Interviewer: Our target is an acyl carrier protein from Actinomycetes: MPESSDRAEVFEGLAHIISNILKIPLDRITEESRITDLALVESIKLLRIAGKMERQFGIELEDDVLFQKAPLGDIANEVVALRRAARDEQRSAA

The starting design is a 94-residue minibinder: SKKKLFELMEKLLDYLEKYAKDPEDIEVTRRAKRLVATNPNADSEMAMYLYLIASQLFEHLAKKHGLEKLSDETIEVNKELRKAYKEFEEEENQ

Here is the predicted structure of the unmutated complex.
């Protein structure tokens, strides 16, 4: 299954978006990180992160996705699933 | 009370919407409005995050346009929101 390669790509993309917007080093961002712990009081930036994720991965996210205290690994899993659903819809329409 | 806090956050975001001109600001404002509208029963931690979003959006747009360019009504709602949040915080410490 190409799932592990796709997931690795997604997590790395998430980490870069977060690192760039929050100005934190990549090595502080792991799959066990919770974004609300990384952002602390910079809550408006979480909405910007969500928007960047949508554009980079071609998906639609619930507005509260980054406030749910889920580890980033779980968020990456959700992004992978949403990307696959979008791809499957394109194949079905074709 | 939490209900008054949410009413003021919605009111402030409605006023702020007319000052969001850049695509990113428009997107963040829309996400903030949806997030507040869909979480009326949010726990205290989520309520804090929502308050910070509204407050930080006010500060961001005030800096971008100049505080003097914002309507008196917008500035007054922001002051009312700060008072409502301070009361909310004091209730948590009891």
């Amino acid at each position: 299954m190409p799932e592990s390669s796709d997931r690795a790509e997604v997590f790395e993309g998430l980490a870069h978006i977060i690192s760039n917007i929050l100005k934190i080093p990549l090595d502080r961002i792991t799959e066990e990180s919770r974004i609300t712990d990384l952002a602390l009081v910079e809550s408006i930036k979480l909405l910007r992160i969500a928007g960047k994720m949508e554009r980079q991965f071609g998906i639609e996210l619930e507005d509260d996705v980054l406030f749910q205290k889920a580890p980033l690994g779980d968020i990456a899993n959700e992004v992978v699933a949403l990307r696959r659903a979008a791809r499957d819809e394109q194949r079905s329409a074709a | 009370s939490k209900k008054k806090l949410f009413e003021l956050m919605e009111k402030l975001l409605d006023y702020l919407e007319k000052y969001a001109k850049d695509p990113e600001d428009i997107e963040v404002t829309r996400r903030a409005k949806r997030l507040v509208a869909t979480n009326p029963n949010a726990d205290s931690e989520m309520a804090m995050y929502l308050y910070l979003i509204a407050s930080q959006l006010f500060e961001h747009l005030a800096k971008k346009h100049g505080l003097e360019k914002l309507s008196d009504e917008t500035i007054e709602v922001n002051k009312e929101l700060r008072k409502a949040y301070k009361e909310f915080e004091e209730e948590e410490n009891q």

How does it sit?

Designer: Its second and third helices face the target. Binder Val28, Leu35, Met46, Tyr49, Ile53 and Leu57 cover a hydrophobic patch around target Ile44, Leu47 and Phe67, with salt bridges alongside. All structures and outcomes here are computed, and none is measured.

Interviewer: The first round is p.Ala47Thr, in the binder's third helix, where alanine has no lasting target contact. What happens?

Designer: Predicted affinity is higher, and this becomes the incumbent, the design on which further swaps are made. Threonine has no lasting contact either, so the contacts leave the gain unexplained.

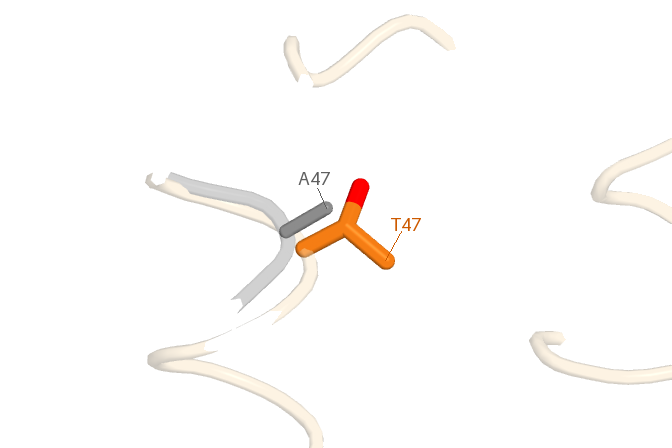
The p.Ala47Thr site, with the old side chain gray and the new orange; target residues, blue in close-ups, are too distant to appear. These views use one predicted model apiece and draw its polar contacts as dashes; the text goes by what most predictions agree on, which may be fewer bonds.

Interviewer: In the second helix, Val28 rests against target Ile44, Leu47 and Arg48. What about p.Val28Arg?

Designer: Predicted affinity is much lower, and no reliable binding arrangement emerges. A long, positive side chain probably suits neither the hydrophobic patch nor the like charge of target Arg48.

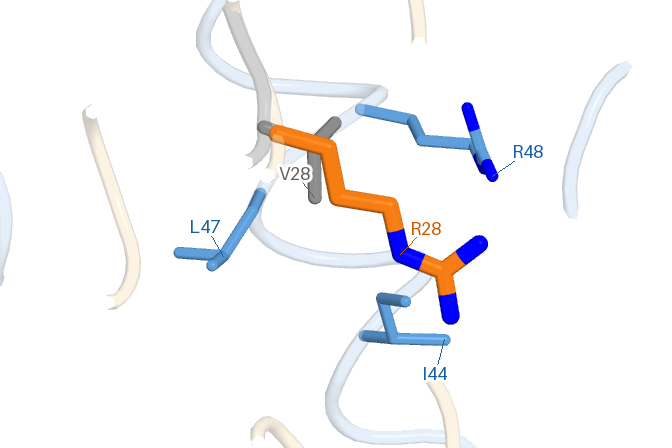
The p.Val28Arg variant overlaid on the earlier pose, with target Ile44, Leu47 and Arg48.

Interviewer: And p.Gln94Asn, at the binder's tail, which makes no stable contact?

Designer: Predicted affinity is essentially unchanged, so the incumbent stays. Asparagine doesn't engage the target either.

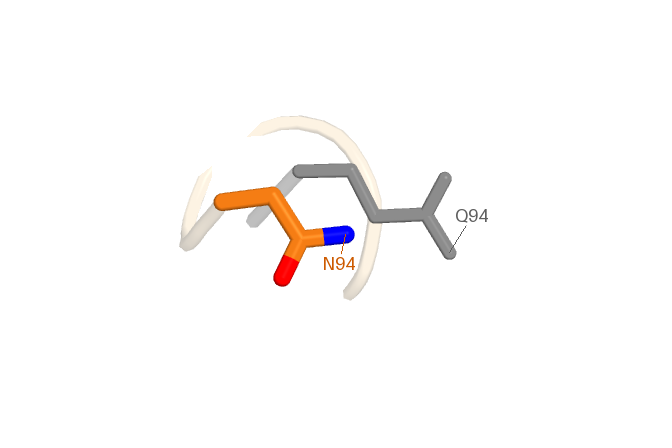
The p.Gln94Asn site, with no target residue in range.

Interviewer: Third-helix Gln56 hydrogen-bonds to the backbone of target Val41, Ser43 and Ile44, and leans on Ile44. How does p.Gln56Asn fare?

Designer: It has far lower predicted affinity. Asparagine only grazes target Val41 and Ile44, although binder Tyr49 picks up target Leu40. One carbon shorter, the side chain apparently cannot deliver its amide to that backbone.

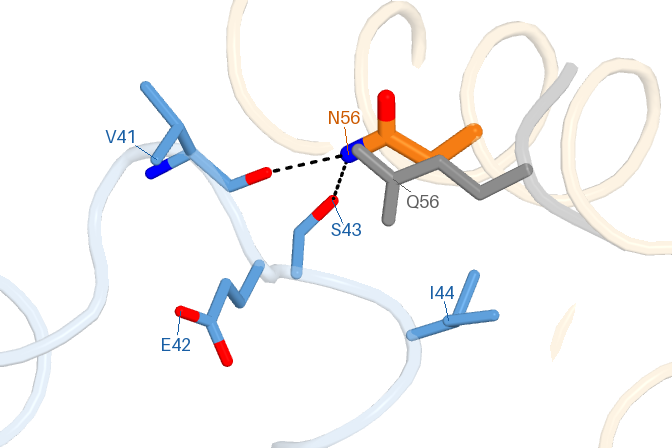
The p.Gln56Asn swap beside target Val41, Glu42, Ser43 and Ile44.

Interviewer: Second-helix Arg34 lies against target Asp63 and forms a salt bridge with it. What does p.Arg34Met do?

Designer: It lowers predicted affinity. Methionine still touches Asp63 but is neutral, which suggests that the charge pairing matters.

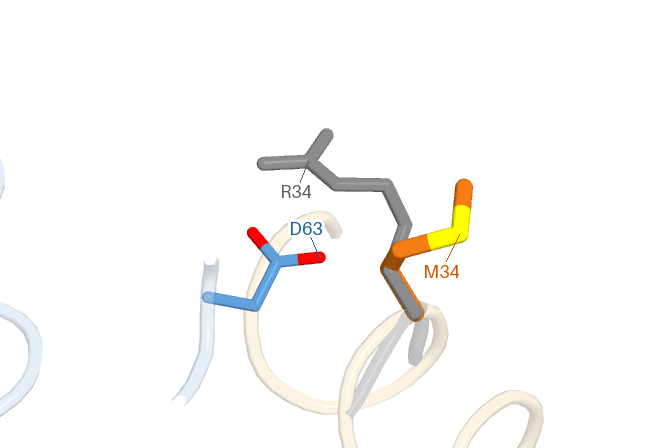
The p.Arg34Met swap beside target Asp63.

Interviewer: In the incumbent, third-helix Leu52 touches target Val41. What about p.Leu52Trp?

Designer: Predicted affinity comes out lower. Tryptophan meets the same valine and finds no new partner, so its bulk may just be awkward there.

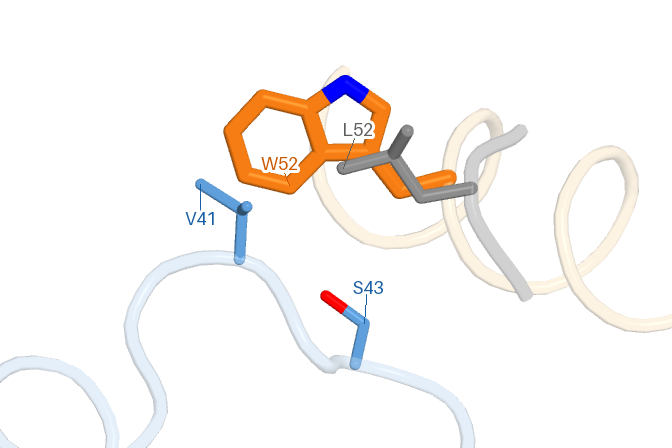
The p.Leu52Trp swap with target Val41 and Ser43.

Interviewer: On that same helix, Tyr49 contacts target Thr36 and Phe67. What follows from p.Tyr49Glu?

Designer: About the same predicted affinity, and the swap isn't kept. Glutamate retains Phe67 and hydrogen-bonds to target Ser43, but loses Thr36, while binder Leu52 leaves target Val41. The new bond may offset the lost packing.

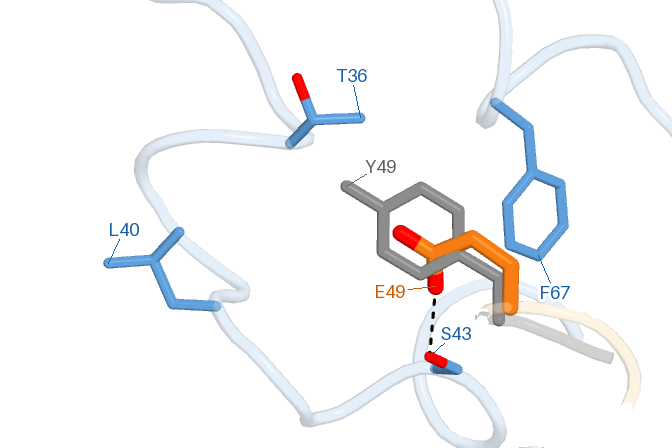
The p.Tyr49Glu swap among target Thr36, Leu40, Ser43 and Phe67.

Interviewer: A helical turn along, Ile53 nestles against target Ser43, Leu47 and Phe67. And p.Ile53Leu?

Designer: Modelled affinity is lower. Leucine keeps Ser43 and Leu47 but trades Phe67 for target Ile44, and a backbone hydrogen bond appears between binder Tyr49 and target Ser43. Isoleucine's branching probably fits better against Phe67.

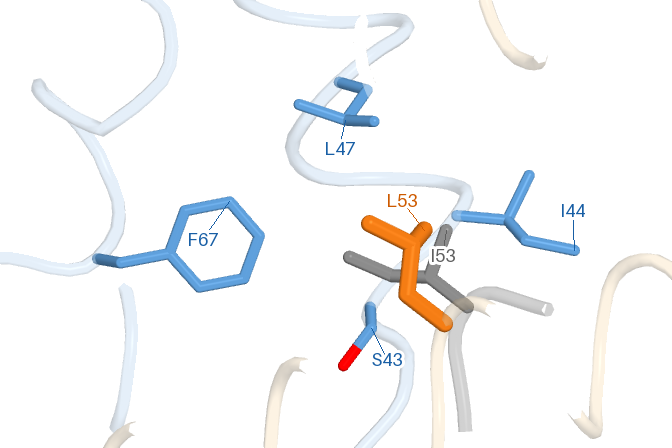
The p.Ile53Leu swap with target Ser43, Ile44, Leu47 and Phe67.

Interviewer: Another turn along, Leu57 sits on target Ile44. How does p.Leu57Phe compare?

Designer: Its predicted affinity is much lower. Phenylalanine still meets Ile44, but binder Val28 loses target Leu47. The larger ring may wedge the neighboring surfaces apart.

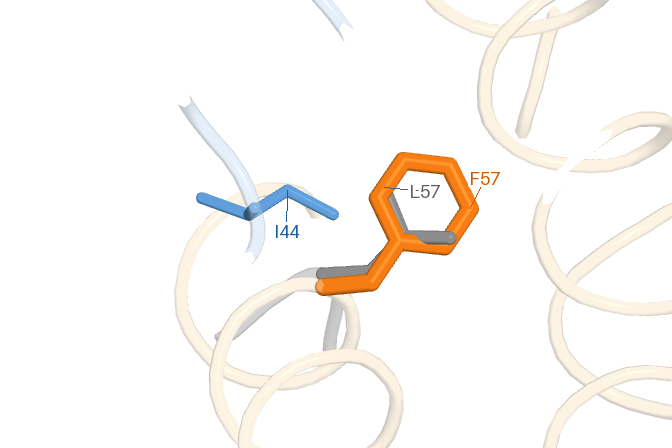
The p.Leu57Phe swap beside target Ile44.

Interviewer: This round returns to binder Tyr49, against target Thr36 and Phe67. What does p.Tyr49Leu give?

Designer: Lower predicted affinity. Leucine holds only Phe67. Like glutamate it gives up Thr36, but its side chain cannot hydrogen-bond in return, which may explain the difference.

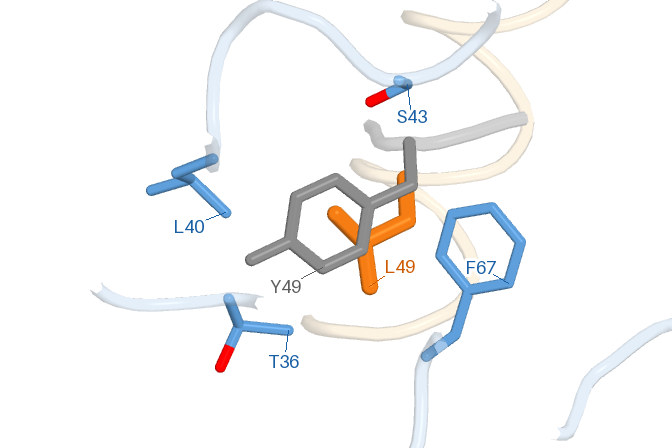
The p.Tyr49Leu swap among target Thr36, Leu40, Ser43 and Phe67.

Interviewer: The incumbent's Asp25, in the second helix, forms a salt bridge with target Arg48. What about p.Asp25Gly?

Designer: Affinity is predicted to be lower. Glycine has no persistent target contact. The missing bridge is a likely cause, and glycine's flexibility may also loosen the helix.

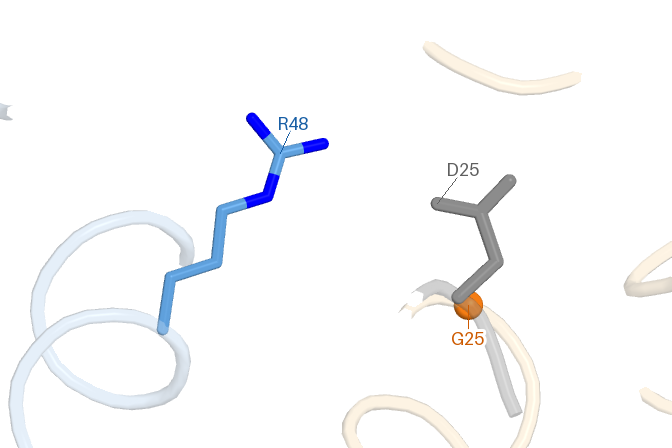
The p.Asp25Gly swap beside target Arg48.

Interviewer: Back at binder Val28, against target Ile44, Leu47 and Arg48, how does p.Val28Ser do?

Designer: Predicted affinity is lower here. Serine merely brushes Leu47 and Arg48. Taken with the arginine result, this suggests a need for a compact, nonpolar side chain.

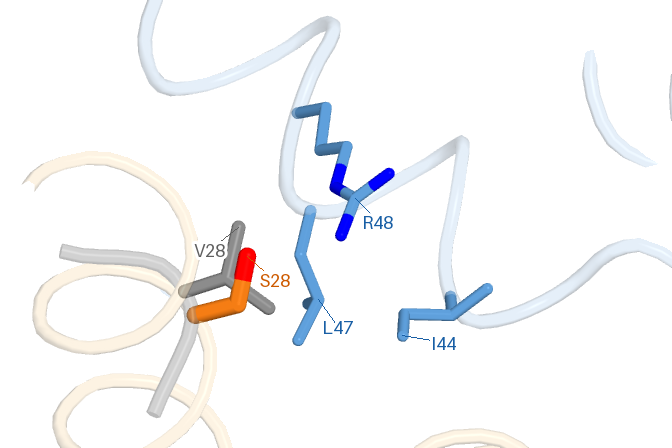
The p.Val28Ser swap with target Ile44, Leu47 and Arg48.

Interviewer: Second-helix Leu35 lies against target Asp63, Asp64 and Phe67. What happens with p.Leu35Tyr?

Designer: Predicted affinity ends up far lower. Tyrosine touches target Leu47, Asp63 and Phe67. Binder Met46 gains target Asp64, and binder Leu52 loses target Val41. Making room for the ring seems to shift packing across the interface.

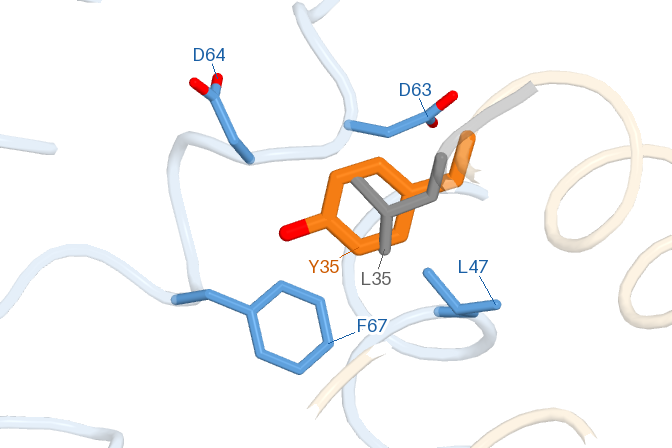
The p.Leu35Tyr swap with target Leu47, Asp63, Asp64 and Phe67.

Interviewer: And p.Leu52Ser, replacing the leucine that touches target Val41?

Designer: That lowers predicted affinity. Serine loses Val41 and only skims target Ser43. Since tryptophan also falls short, a medium-sized hydrophobic residue looks best suited.

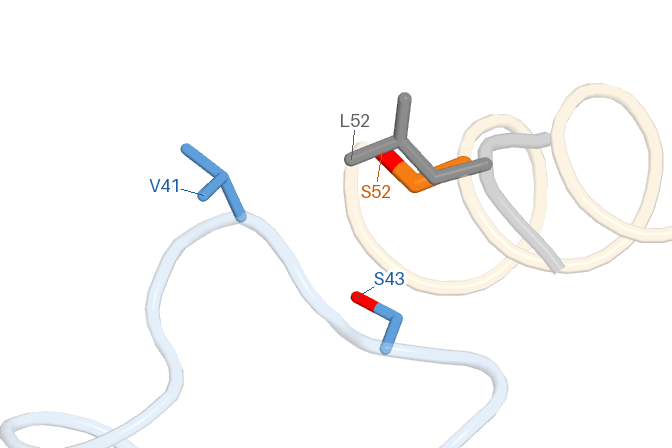
The p.Leu52Ser swap with target Val41 and Ser43.

Interviewer: What about p.Leu35Trp, at the leucine contacting target Asp63, Asp64 and Phe67?

Designer: The prediction is for much lower affinity. Tryptophan keeps those partners, and binder His60 gains target Ile44. However, binder Arg34, Met46 and Leu52 lose their packing against target Asp63, Phe67 and Val41, respectively. As with tyrosine, bulk here probably unsettles other contacts.

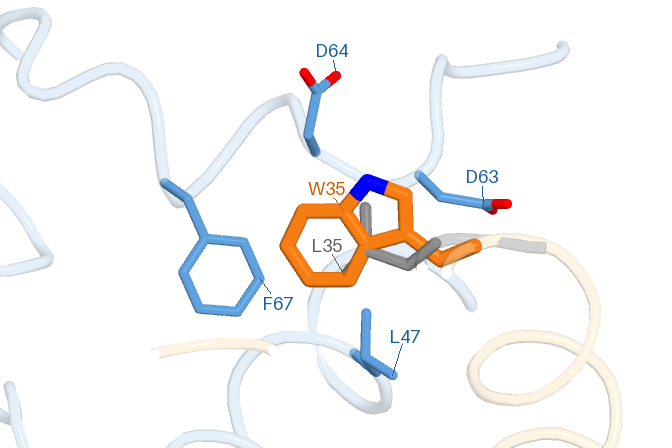
The p.Leu35Trp swap with target Leu47, Asp63, Asp64 and Phe67.

Interviewer: Third-helix Met46 also rests on target Phe67. What does p.Met46Tyr do?

Designer: Computed affinity is lower. Tyrosine reaches Phe67, but binder Leu35 no longer does. Flexible methionine may share that surface more easily than a rigid ring can.

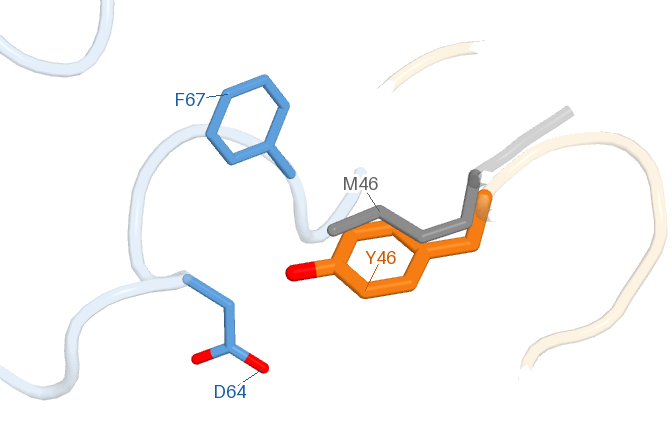
The p.Met46Tyr swap beside target Asp64 and Phe67.

Interviewer: And p.Tyr49His, replacing the tyrosine against target Thr36 and Phe67?

Designer: Predicted affinity is higher, making this the incumbent. Histidine sits against target Ser43 and Phe67 and hydrogen-bonds to Ser43. It plausibly combines the bond that glutamate makes with a ring for Phe67, whereas leucine offers neither.

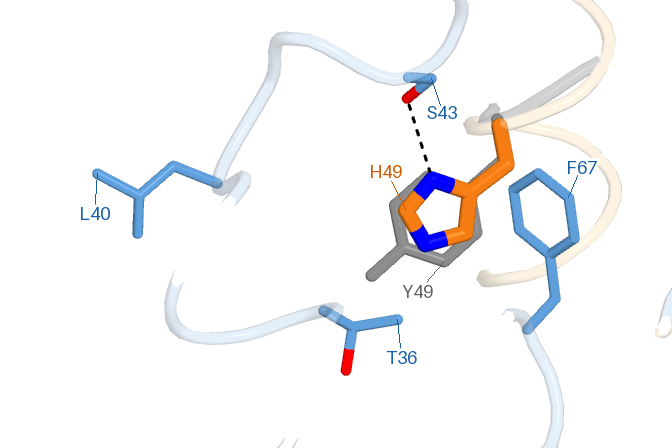
The p.Tyr49His swap among target Thr36, Leu40, Ser43 and Phe67.

Interviewer: Which design is best overall?

Designer: The one carrying p.Ala47Thr+p.Tyr49His, with a confidently modelled interface and much higher predicted affinity than the start. Its sequence is: SKKKLFELMEKLLDYLEKYAKDPEDIEVTRRAKRLVATNPNADSEMTMHLYLIASQLFEHLAKKHGLEKLSDETIEVNKELRKAYKEFEEEENQ

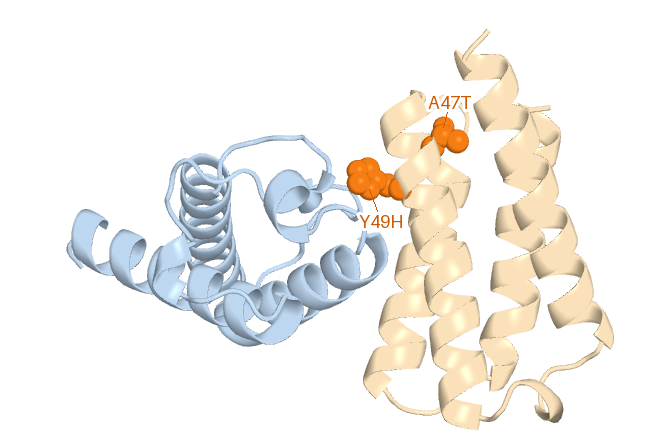
The final complex, with the target pale blue, the binder pale orange and the side chains of p.Ala47Thr+p.Tyr49His as orange spheres.

Interviewer: So what does this target want from a binder?

Designer: The predictions favor closely fitted hydrophobic side chains over target Val41, Ile44, Leu47 and Phe67, supplied by binder Val28, Leu35, Met46, Leu52, Ile53 and Leu57. They favor polar groups with the reach to meet their partners: binder Gln56 to the target backbone, and binder His49 to target Ser43. Salt bridges from binder Asp25 to target Arg48 and from binder Arg34 to target Asp63 appear worth keeping. Binder Thr47 is also preferred, for no evident reason.

On the binder, the predictions argue most strongly against aromatic bulk at positions 35 and 57, arginine at 28 and a shorter amide at 56. They also disfavor large rings at 46 and 52, serine at 28 or 52, leucine at 49 or 53, and removing the charge at 25 or 34.